Mutating a minibinder against a Flavobacterium WYL domain-containing protein

A phenylalanine juts from a helix near the N-terminus of the target, a WYL domain-containing protein from Flavobacterium, marking a site rich in aromatic side chains. Every structure and binding outcome here is a computed prediction, and none comes from an assay.

Target sequence: MQIIKRAFEILPKKKKKIKLLYFNHVPDADSNDTIIIRYRFTNAIYYTLDGKDTFETRHVIMRPDSERKLLLTVHGFMRKSKYAITAMPNDVYITKLIGD

Starting binder: MSKEEFRKLIRKLAGEIIRRMIPELSDKEIKAMVNDIMRYIKDYSPEELREYFEVFIDVGKVILSPEKYRKAKEEALKVLKEFLESQ

Folding the sequences together gives this model.
Amino acid sequence: MQIIKRAFEILPKKKKKIKLLYFNHVPDADSNDTIIIRYRFTNAIYYTLDGKDTFETRHVIMRPDSERKLLLTVHGFMRKSKYAITAMPNDVYITKLIGD
Amino acid sequence: MSKEEFRKLIRKLAGEIIRRMIPELSDKEIKAMVNDIMRYIKDYSPEELREYFEVFIDVGKVILSPEKYRKAKEEALKVLKEFLESQ
């Protein structure tokens, strides 16, 4: 209910450009095989992470053996921004993709 | 048409779209949501209403399963199109 109400209430306010506020990662205290990633954007309504639509800004991902890239699409009001989340065994970072 | 008549049509449009995108809401909850959004959109132009409700419909894909969303989107877009054509 709160997620639905929030999406509804913030739509008129989301006309401005999407901007990354922070991105970080932490070890998952519950599993050595997983990493927790977190992010926040201004003016975002919802996200598509690796093809899955979500309101969530916290995700548990499998720690990769080598490099793995996840596509993050940030959906705003009539706007989209695309990012690559690059996960490595000991680091995860985010890069804005040009073109869209 | 008067501003008041147009606003009544906007209320009806909003209720129809909300009902289709968020089917678990009661009639009371839909009324409350319509009242809330009218404070922001009551003076929108038809083009601004189109933009607002298209984004609202798009958000429905996060709420509904893919199969339910396909049907709800089609119905909501039809309601929106009919509203815009009457203007």
């Amino acid at each position: 209910m709160q997620i639905i109400k929030r999406a509804f209430e913030i739509l008129p306010k989301k006309k401005k450009k999407i901007k990354l506020l922070y991105f970080n990662h932490v070890p998952d205290a519950d599993s050595n095989d997983t990493i927790i990633i977190r992010y926040r954007f201004t003016n975002a309504i919802y996200y598509t992470l690796d093809g899955k639509d979500t309101f969530e800004t916290r995700h548990v991902i499998m720690r990769p053996d080598s490099e793995r890239k996840l596509l993050l699409t940030v959906h705003g009001f009539m706007r989209k921004s695309k990012y690559a989340i690059t996960a490595m065994p000991n680091d995860v970072y985010i890069t804005k993709l040009i073109g869209d | 048409m008067s501003k008041e008549e147009f606003r009544k049509l906007i209320r009806k449009l909003a209720g129809e779209i909300i009902r289709r995108m968020i089917p678990e809401l009661s009639d009371k909850e839909i009324k409350a949501m319509v009242n809330d959004i009218m404070r922001y959109i009551k003076d929108y132009s038809p083009e601004e209403l189109r933009e607002y409700f298209e984004v609202f419909i798009d958000v429905g894909k996060v709420i509904l399963s893919p199969e339910k969303y396909r049907k709800a989107k089609e119905e909501a877009l039809k309601v929106l199109k009919e509203f815009l054509e009457s203007q």

Initially, binder helix 2 sets Ile37 against target Phe8 and Tyr40 against target Pro12, while helix 3 covers target Leu11, Tyr46, Asp53, Thr54, Phe55, Phe77 and Met78. Each round mutates the template, meaning the best design so far, and is judged against it. Residues belong to the binder unless marked as the target's.

1. What does F56M do in helix 3? Result: It is expected to reduce affinity. Phe56 has no stable target contact, yet with methionine the binder cannot be placed reliably. Direct contacts do not explain the loss.

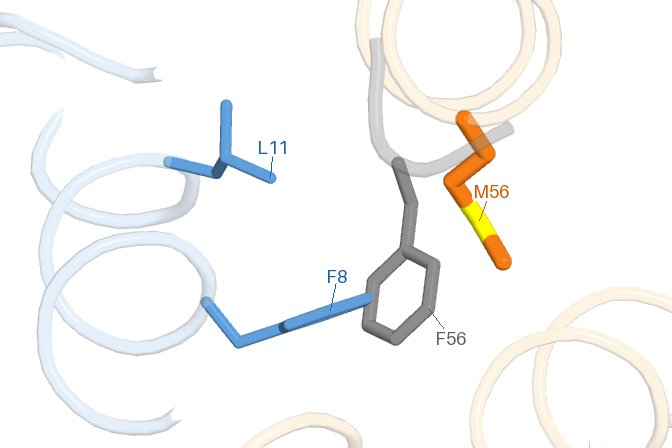
F56M beside target Phe8 and Leu11, with the old side chain gray, the new one orange and target residues blue. Only one of the repeated predictions is pictured each time, with dashes for its possible hydrogen bonds; only those that persist from model to model count as bonds in the text.

2. How does Y52M/D58F/V59A fare in helix 3? Result: It is expected to hurt, leaving the binding mode uncertain. In the template, Tyr52 meets target Leu11, Asp58 hydrogen-bonds to target Tyr46, and Val59 rests on target Phe55. Phenylalanine cannot make that bond and alanine covers less surface, though neither effect is isolated.

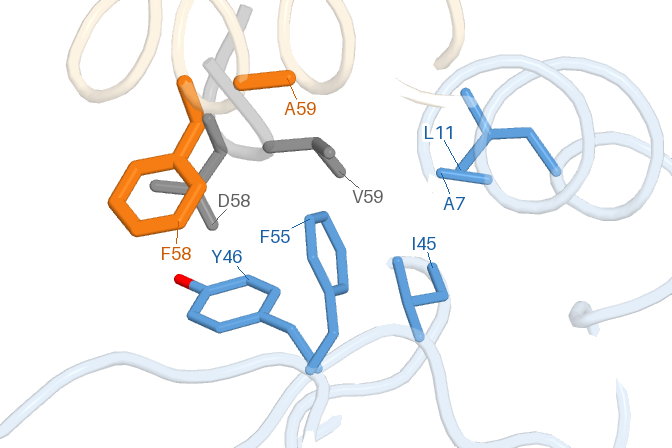
D58F and V59A overlaid on the template's pose, near target Leu11, Tyr46 and Phe55.

3. What follows from D58E/K61G in the same helix? Result: Predicted affinity falls, and no clear complex emerges. Both original residues hydrogen-bond to target Tyr46, and Lys61 also touches target Asp53. Glutamate keeps the acidic group, whereas glycine removes a side chain and may loosen the helix.

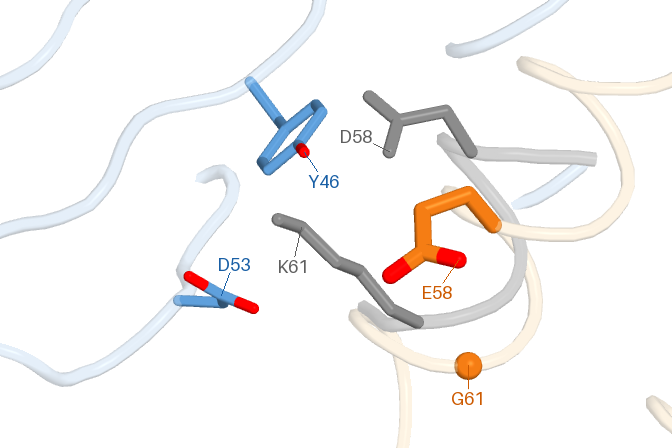
K61G and D58E with target Tyr46 and Asp53.

4. How does D36S/V62I, spanning helices 2 and 3, compare? Result: The pair is expected to hurt, and docking becomes unreliable. Asp36 has no lasting target partner, but Val62 nestles among target Tyr46, Asp53, Thr54 and Phe55, where an extra carbon may not fit.

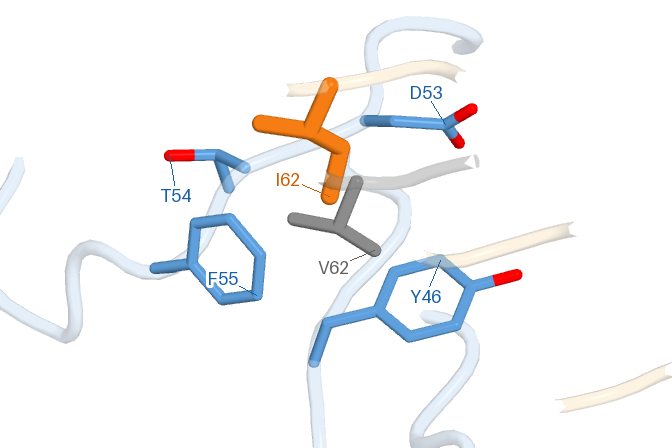
V62I with target Tyr46, Asp53, Thr54 and Phe55.

5. What about Y52E/V59L in helix 3? Result: It is expected to reduce affinity sharply, with no dependable placement. Glutamate brings charge to where Tyr52 meets the nonpolar target Leu11, and leucine adds bulk where Val59 meets target Phe55. Either could be costly.

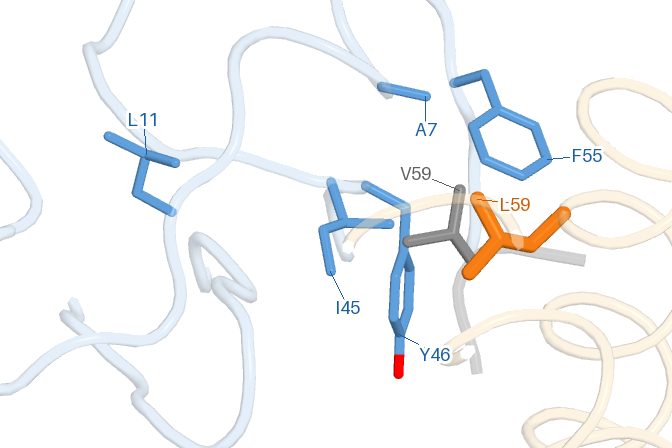
V59L near target Leu11, Ile45, Tyr46 and Phe55.

6. What does D58E do alone? Result: It is expected to enhance affinity and joins the template. Like aspartate, Glu58 lies against target Tyr46 and hydrogen-bonds to it, so its longer reach may simply improve the geometry. This points to K61G as the liability in round 3.

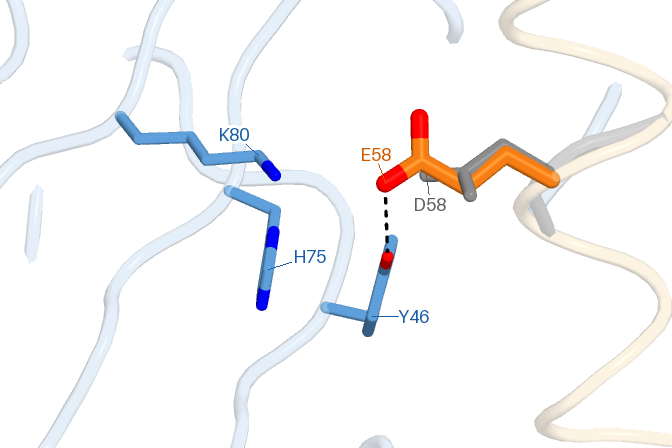
D58E with target Tyr46, His75 and Lys80.

7. How does F56M fare with Glu58 present? Result: It is expected to hurt badly. In this template Phe56 contacts target Phe8 and Leu11, and with methionine the complex is ill-defined. A flexible chain may fill this particular arrangement less well than a ring.

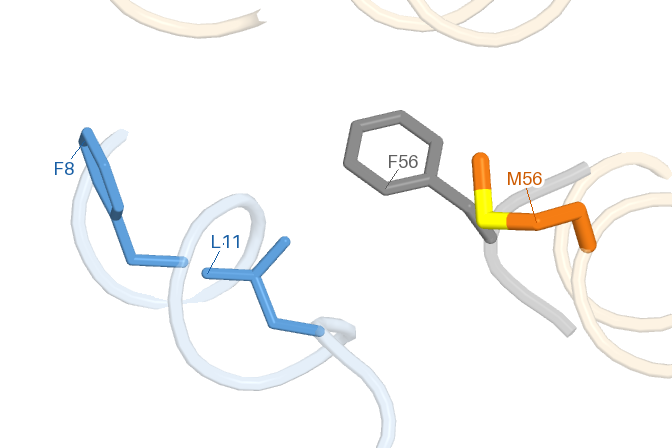
F56M with target Phe8 and Leu11.

8. What happens with Y44L, in the loop before helix 3? Result: Predicted affinity drops steeply, and the binder finds no settled position. Tyr44 has no consistent target contact here, so the interface offers no explanation.

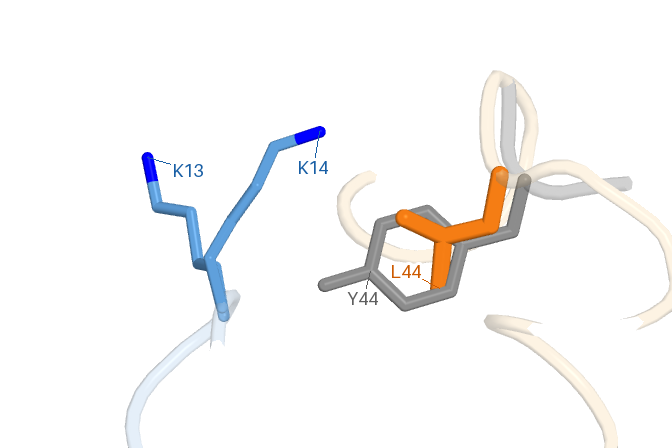
Y44L overlaid on the template's pose, near target Lys13 and Lys14.

9. What comes of E16K/I22L, in helix 1 and the following loop? Result: The pair is expected to help, and both are kept. Position 16 stays off the interface. Ile22 contacts target Ile4 and Phe8, whereas Leu22 only grazes that isoleucine, which Met33 now engages. Nonpolar repacking could explain the gain, but so could the charge reversal.

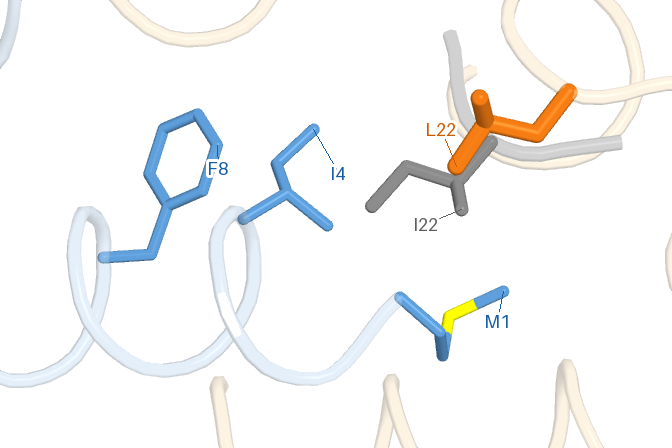
I22L with target Met1, Ile4 and Phe8.

10. How does Y44A/E51S, in a loop and helix 3, perform? Result: It is expected to reduce affinity greatly, leaving no trustworthy complex. Tyr44 brushes target Leu11 in the template, and Glu51 forms a salt bridge with target Lys15. Losing the ring, the charge or both may be responsible.

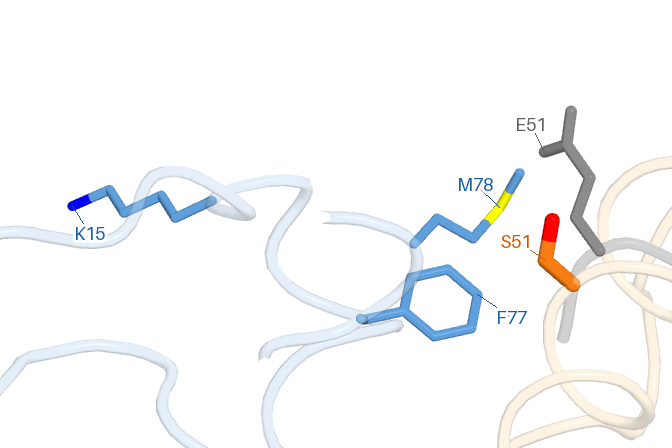
E51S with target Lys15, Phe77 and Met78.

11. What is the effect of E48W/V62L, at opposite ends of helix 3? Result: It is expected to hurt severely, and the binder's position is unresolved. Glu48 has no regular target partner here, while Val62 sits against target Tyr46 and Asp53 through Phe55. As in round 4, crowding at 62 is plausible but not isolated.

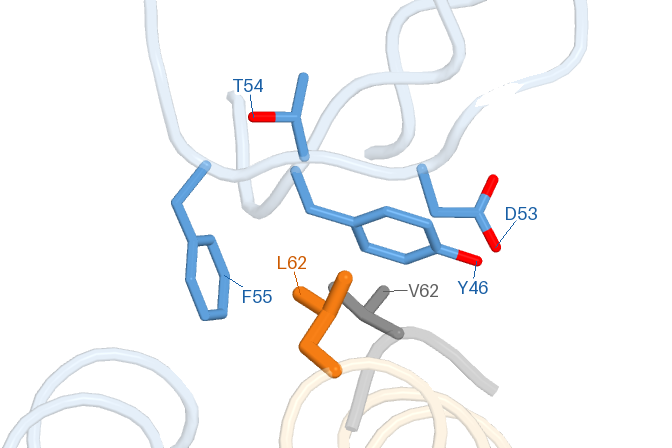
V62L with target Tyr46, Asp53, Thr54 and Phe55.

12. And L25I/F56W, in the first loop and helix 3? Result: A large loss of affinity is predicted, without a clear binding mode. Leu25 leans on target Met1, and Phe56 skims target Phe8. Altered branching or tryptophan's larger ring could disturb the fit along this end of the target.

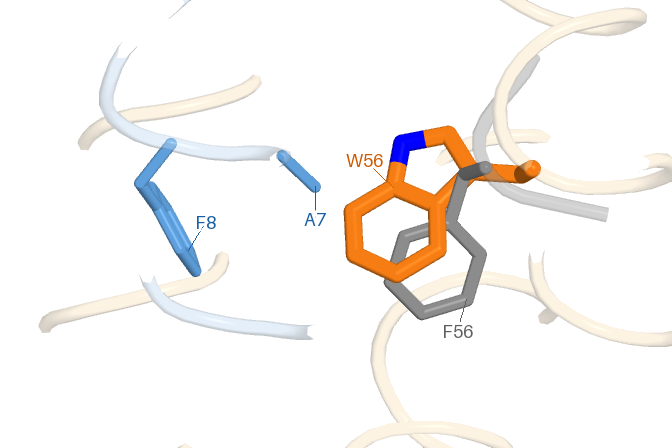
F56W with target Ala7 and Phe8.

13. What does Y40N/Y44W/Y52M do, from helix 2 into helix 3? Result: It is expected to hurt greatly, and docking is inconclusive. Tyr40 and Tyr44 lightly touch target Phe8 and Leu11 respectively, while Tyr52 presses on that leucine. Every set replacing Tyr52 has lost so far, suggesting that its ring matters.

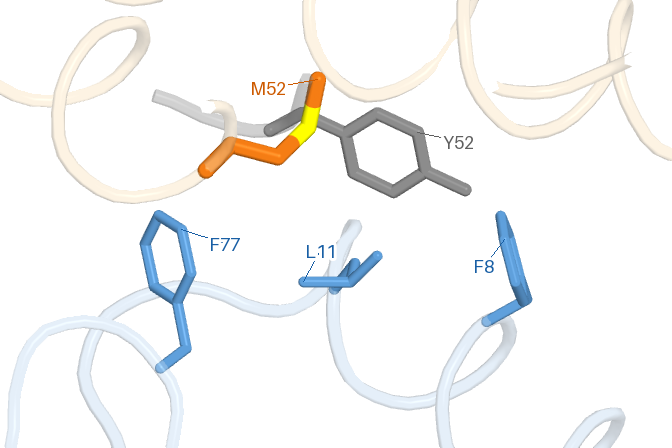
Y52M with target Phe8, Leu11 and Phe77.

14. How does V55L/V59A fare in mid-helix 3? Result: Predicted affinity is far lower, with no reliable orientation. Val55 fits against target Phe77 and Met78, and Val59 against target Phe55. Enlarging one and shrinking the other may spoil a closely matched hydrophobic face.

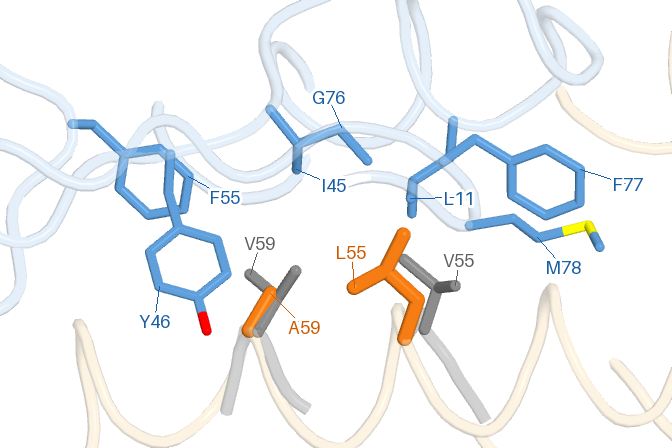
V55L and V59A near target Leu11, Phe55, Phe77 and Met78.

15. What does the loop mutation Y44L do on the current template? Result: It is again expected to hurt badly, leaving placement in doubt. Tyr44 makes only a glancing contact with target Leu11, which hardly explains so large a loss.

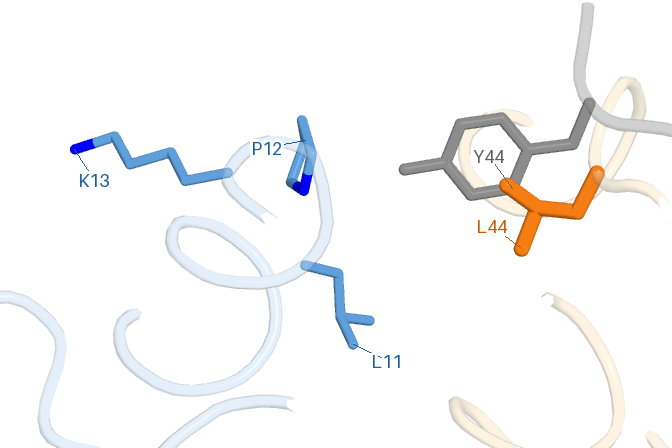
Y44L with target Leu11, Pro12 and Lys13.

16. What follows from L49I/F56M/G60V in helix 3? Result: The set is expected to enhance affinity and is carried forward. Position 49 stays off the target, but Met56 and Val60 both settle against target Phe8, which Phe56 only skimmed and Gly60 did not engage. The binder shifts: Tyr52 hydrogen-bonds to the backbone of target Phe8 and meets target Pro12, Met33 moves from target Ile4 to Lys5, and Glu51 loses its bridge to target Lys15. Since F56M alone loses twice, methionine probably depends on its companions, perhaps with valine helping to enclose the target's ring.

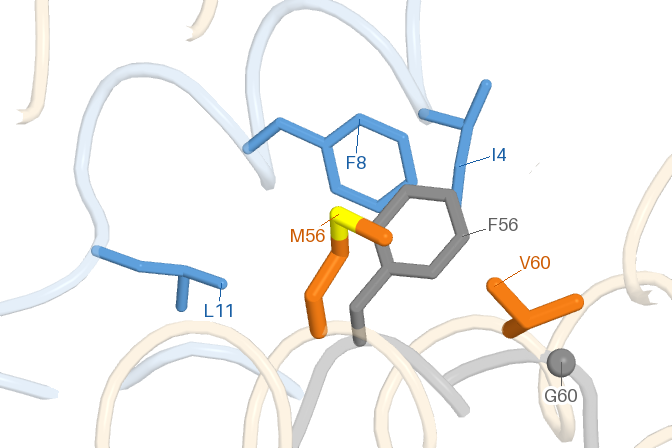
F56M and G60V with target Ile4, Phe8 and Leu11.

17. How does L25V/Y40K/M56L, across a loop and helices 2 and 3, compare? Result: It is expected to reduce affinity. Position 25 trades target Met1 for a faint touch on target Ile4, and position 40 trades target Phe8 and Glu9 for Leu11. Leu56 still meets target Phe8. Ile18, Leu22 and Glu51 gain contacts with target Phe8, Ile4 and Lys15 respectively, but Met33 leaves target Lys5 and Tyr52 loses its backbone hydrogen bond. The losses seem to outweigh the gains.

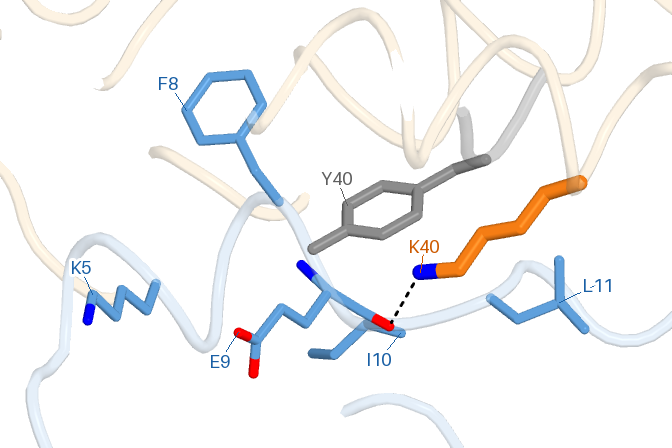
Y40K near target Phe8, Glu9 and Leu11.

18. What comes of the loop mutations E24D/Y44L? Result: They are expected to help and enter the template. Neither acid at 24 holds the target. Tyr44 rests on target Pro12, whereas Leu44 only brushes target Pro12 and Lys15. Meanwhile Glu48 gains a salt bridge to that lysine, and Val59 reaches target Phe8. Y44L alone loses twice earlier, so the shifted binder may now accommodate it, although E24D could contribute.

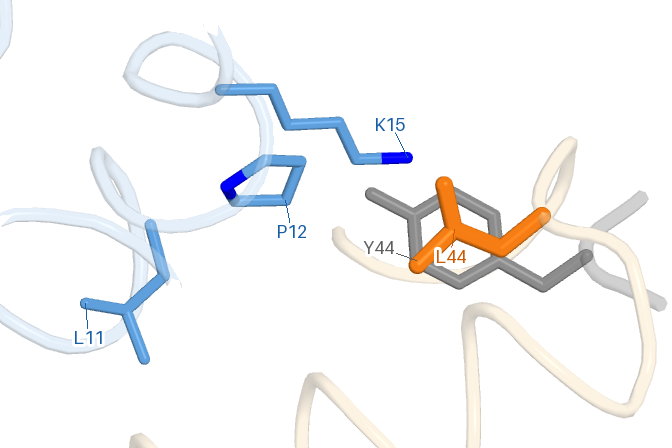
Y44L with target Leu11, Pro12 and Lys15.

19. What about Y40F/E48P/E58V in helices 2 and 3? Result: It is expected to reduce affinity sharply, and no convincing complex forms. Tyr40, against target Phe8 and Glu9, loses its hydroxyl, and the acids that bond to target Lys15 and Tyr46 disappear. Proline may also distort helix 3, but the individual costs cannot be separated.

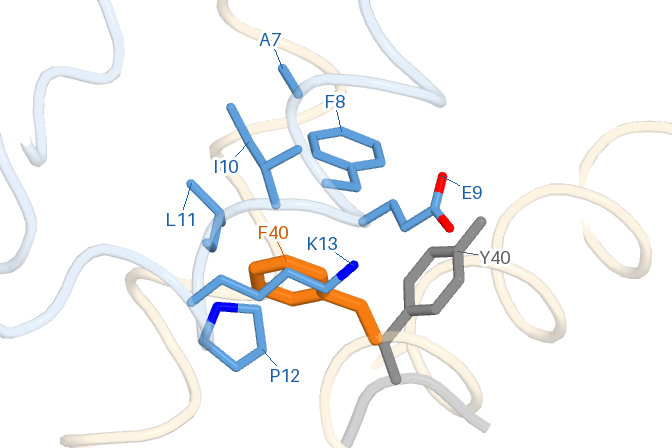
Y40F overlaid on the template's pose, near target Phe8, Glu9 and Pro12.

The best design comes from round 18 and carries E16K/I22L/E24D/Y44L/L49I/F56M/D58E/G60V. Its interface is modelled with confidence, and its predicted binding is far better than the starting binder's.

Final binder: MSKEEFRKLIRKLAGKIIRRMLPDLSDKEIKAMVNDIMRYIKDLSPEEIREYFEVMIEVVKVILSPEKYRKAKEEALKVLKEFLESQ

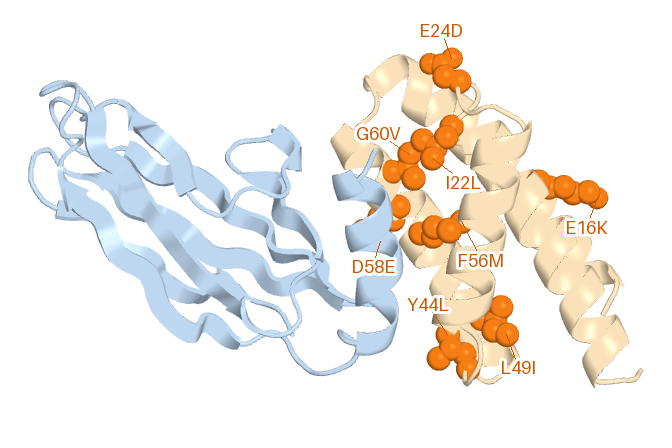
The final complex, with the target pale blue, the binder pale orange and side chains that differ from the start as orange spheres.

The predictions favor a binder that surrounds target Phe8 with nonpolar surface, here from Met33, Tyr40, Met56, Val59 and Val60. Helix 3 carries most of the interface. Compact valines at 55, 59 and 62 suit the patch around target Tyr46, Phe55 and Phe77, while Tyr52 offers both a ring for target Leu11 and Pro12 and a hydrogen bond to the target's backbone. The favored polar partners are Glu58 for target Tyr46, Lys61 for target Asp53 and Glu48 for target Lys15.

The predictions disfavor resizing those three valines, replacing Tyr52 or stripping the polar partners, although that evidence comes from combined mutations. Met56 and Leu44 are favored only alongside other changes, so neither is a safe mutation to copy alone.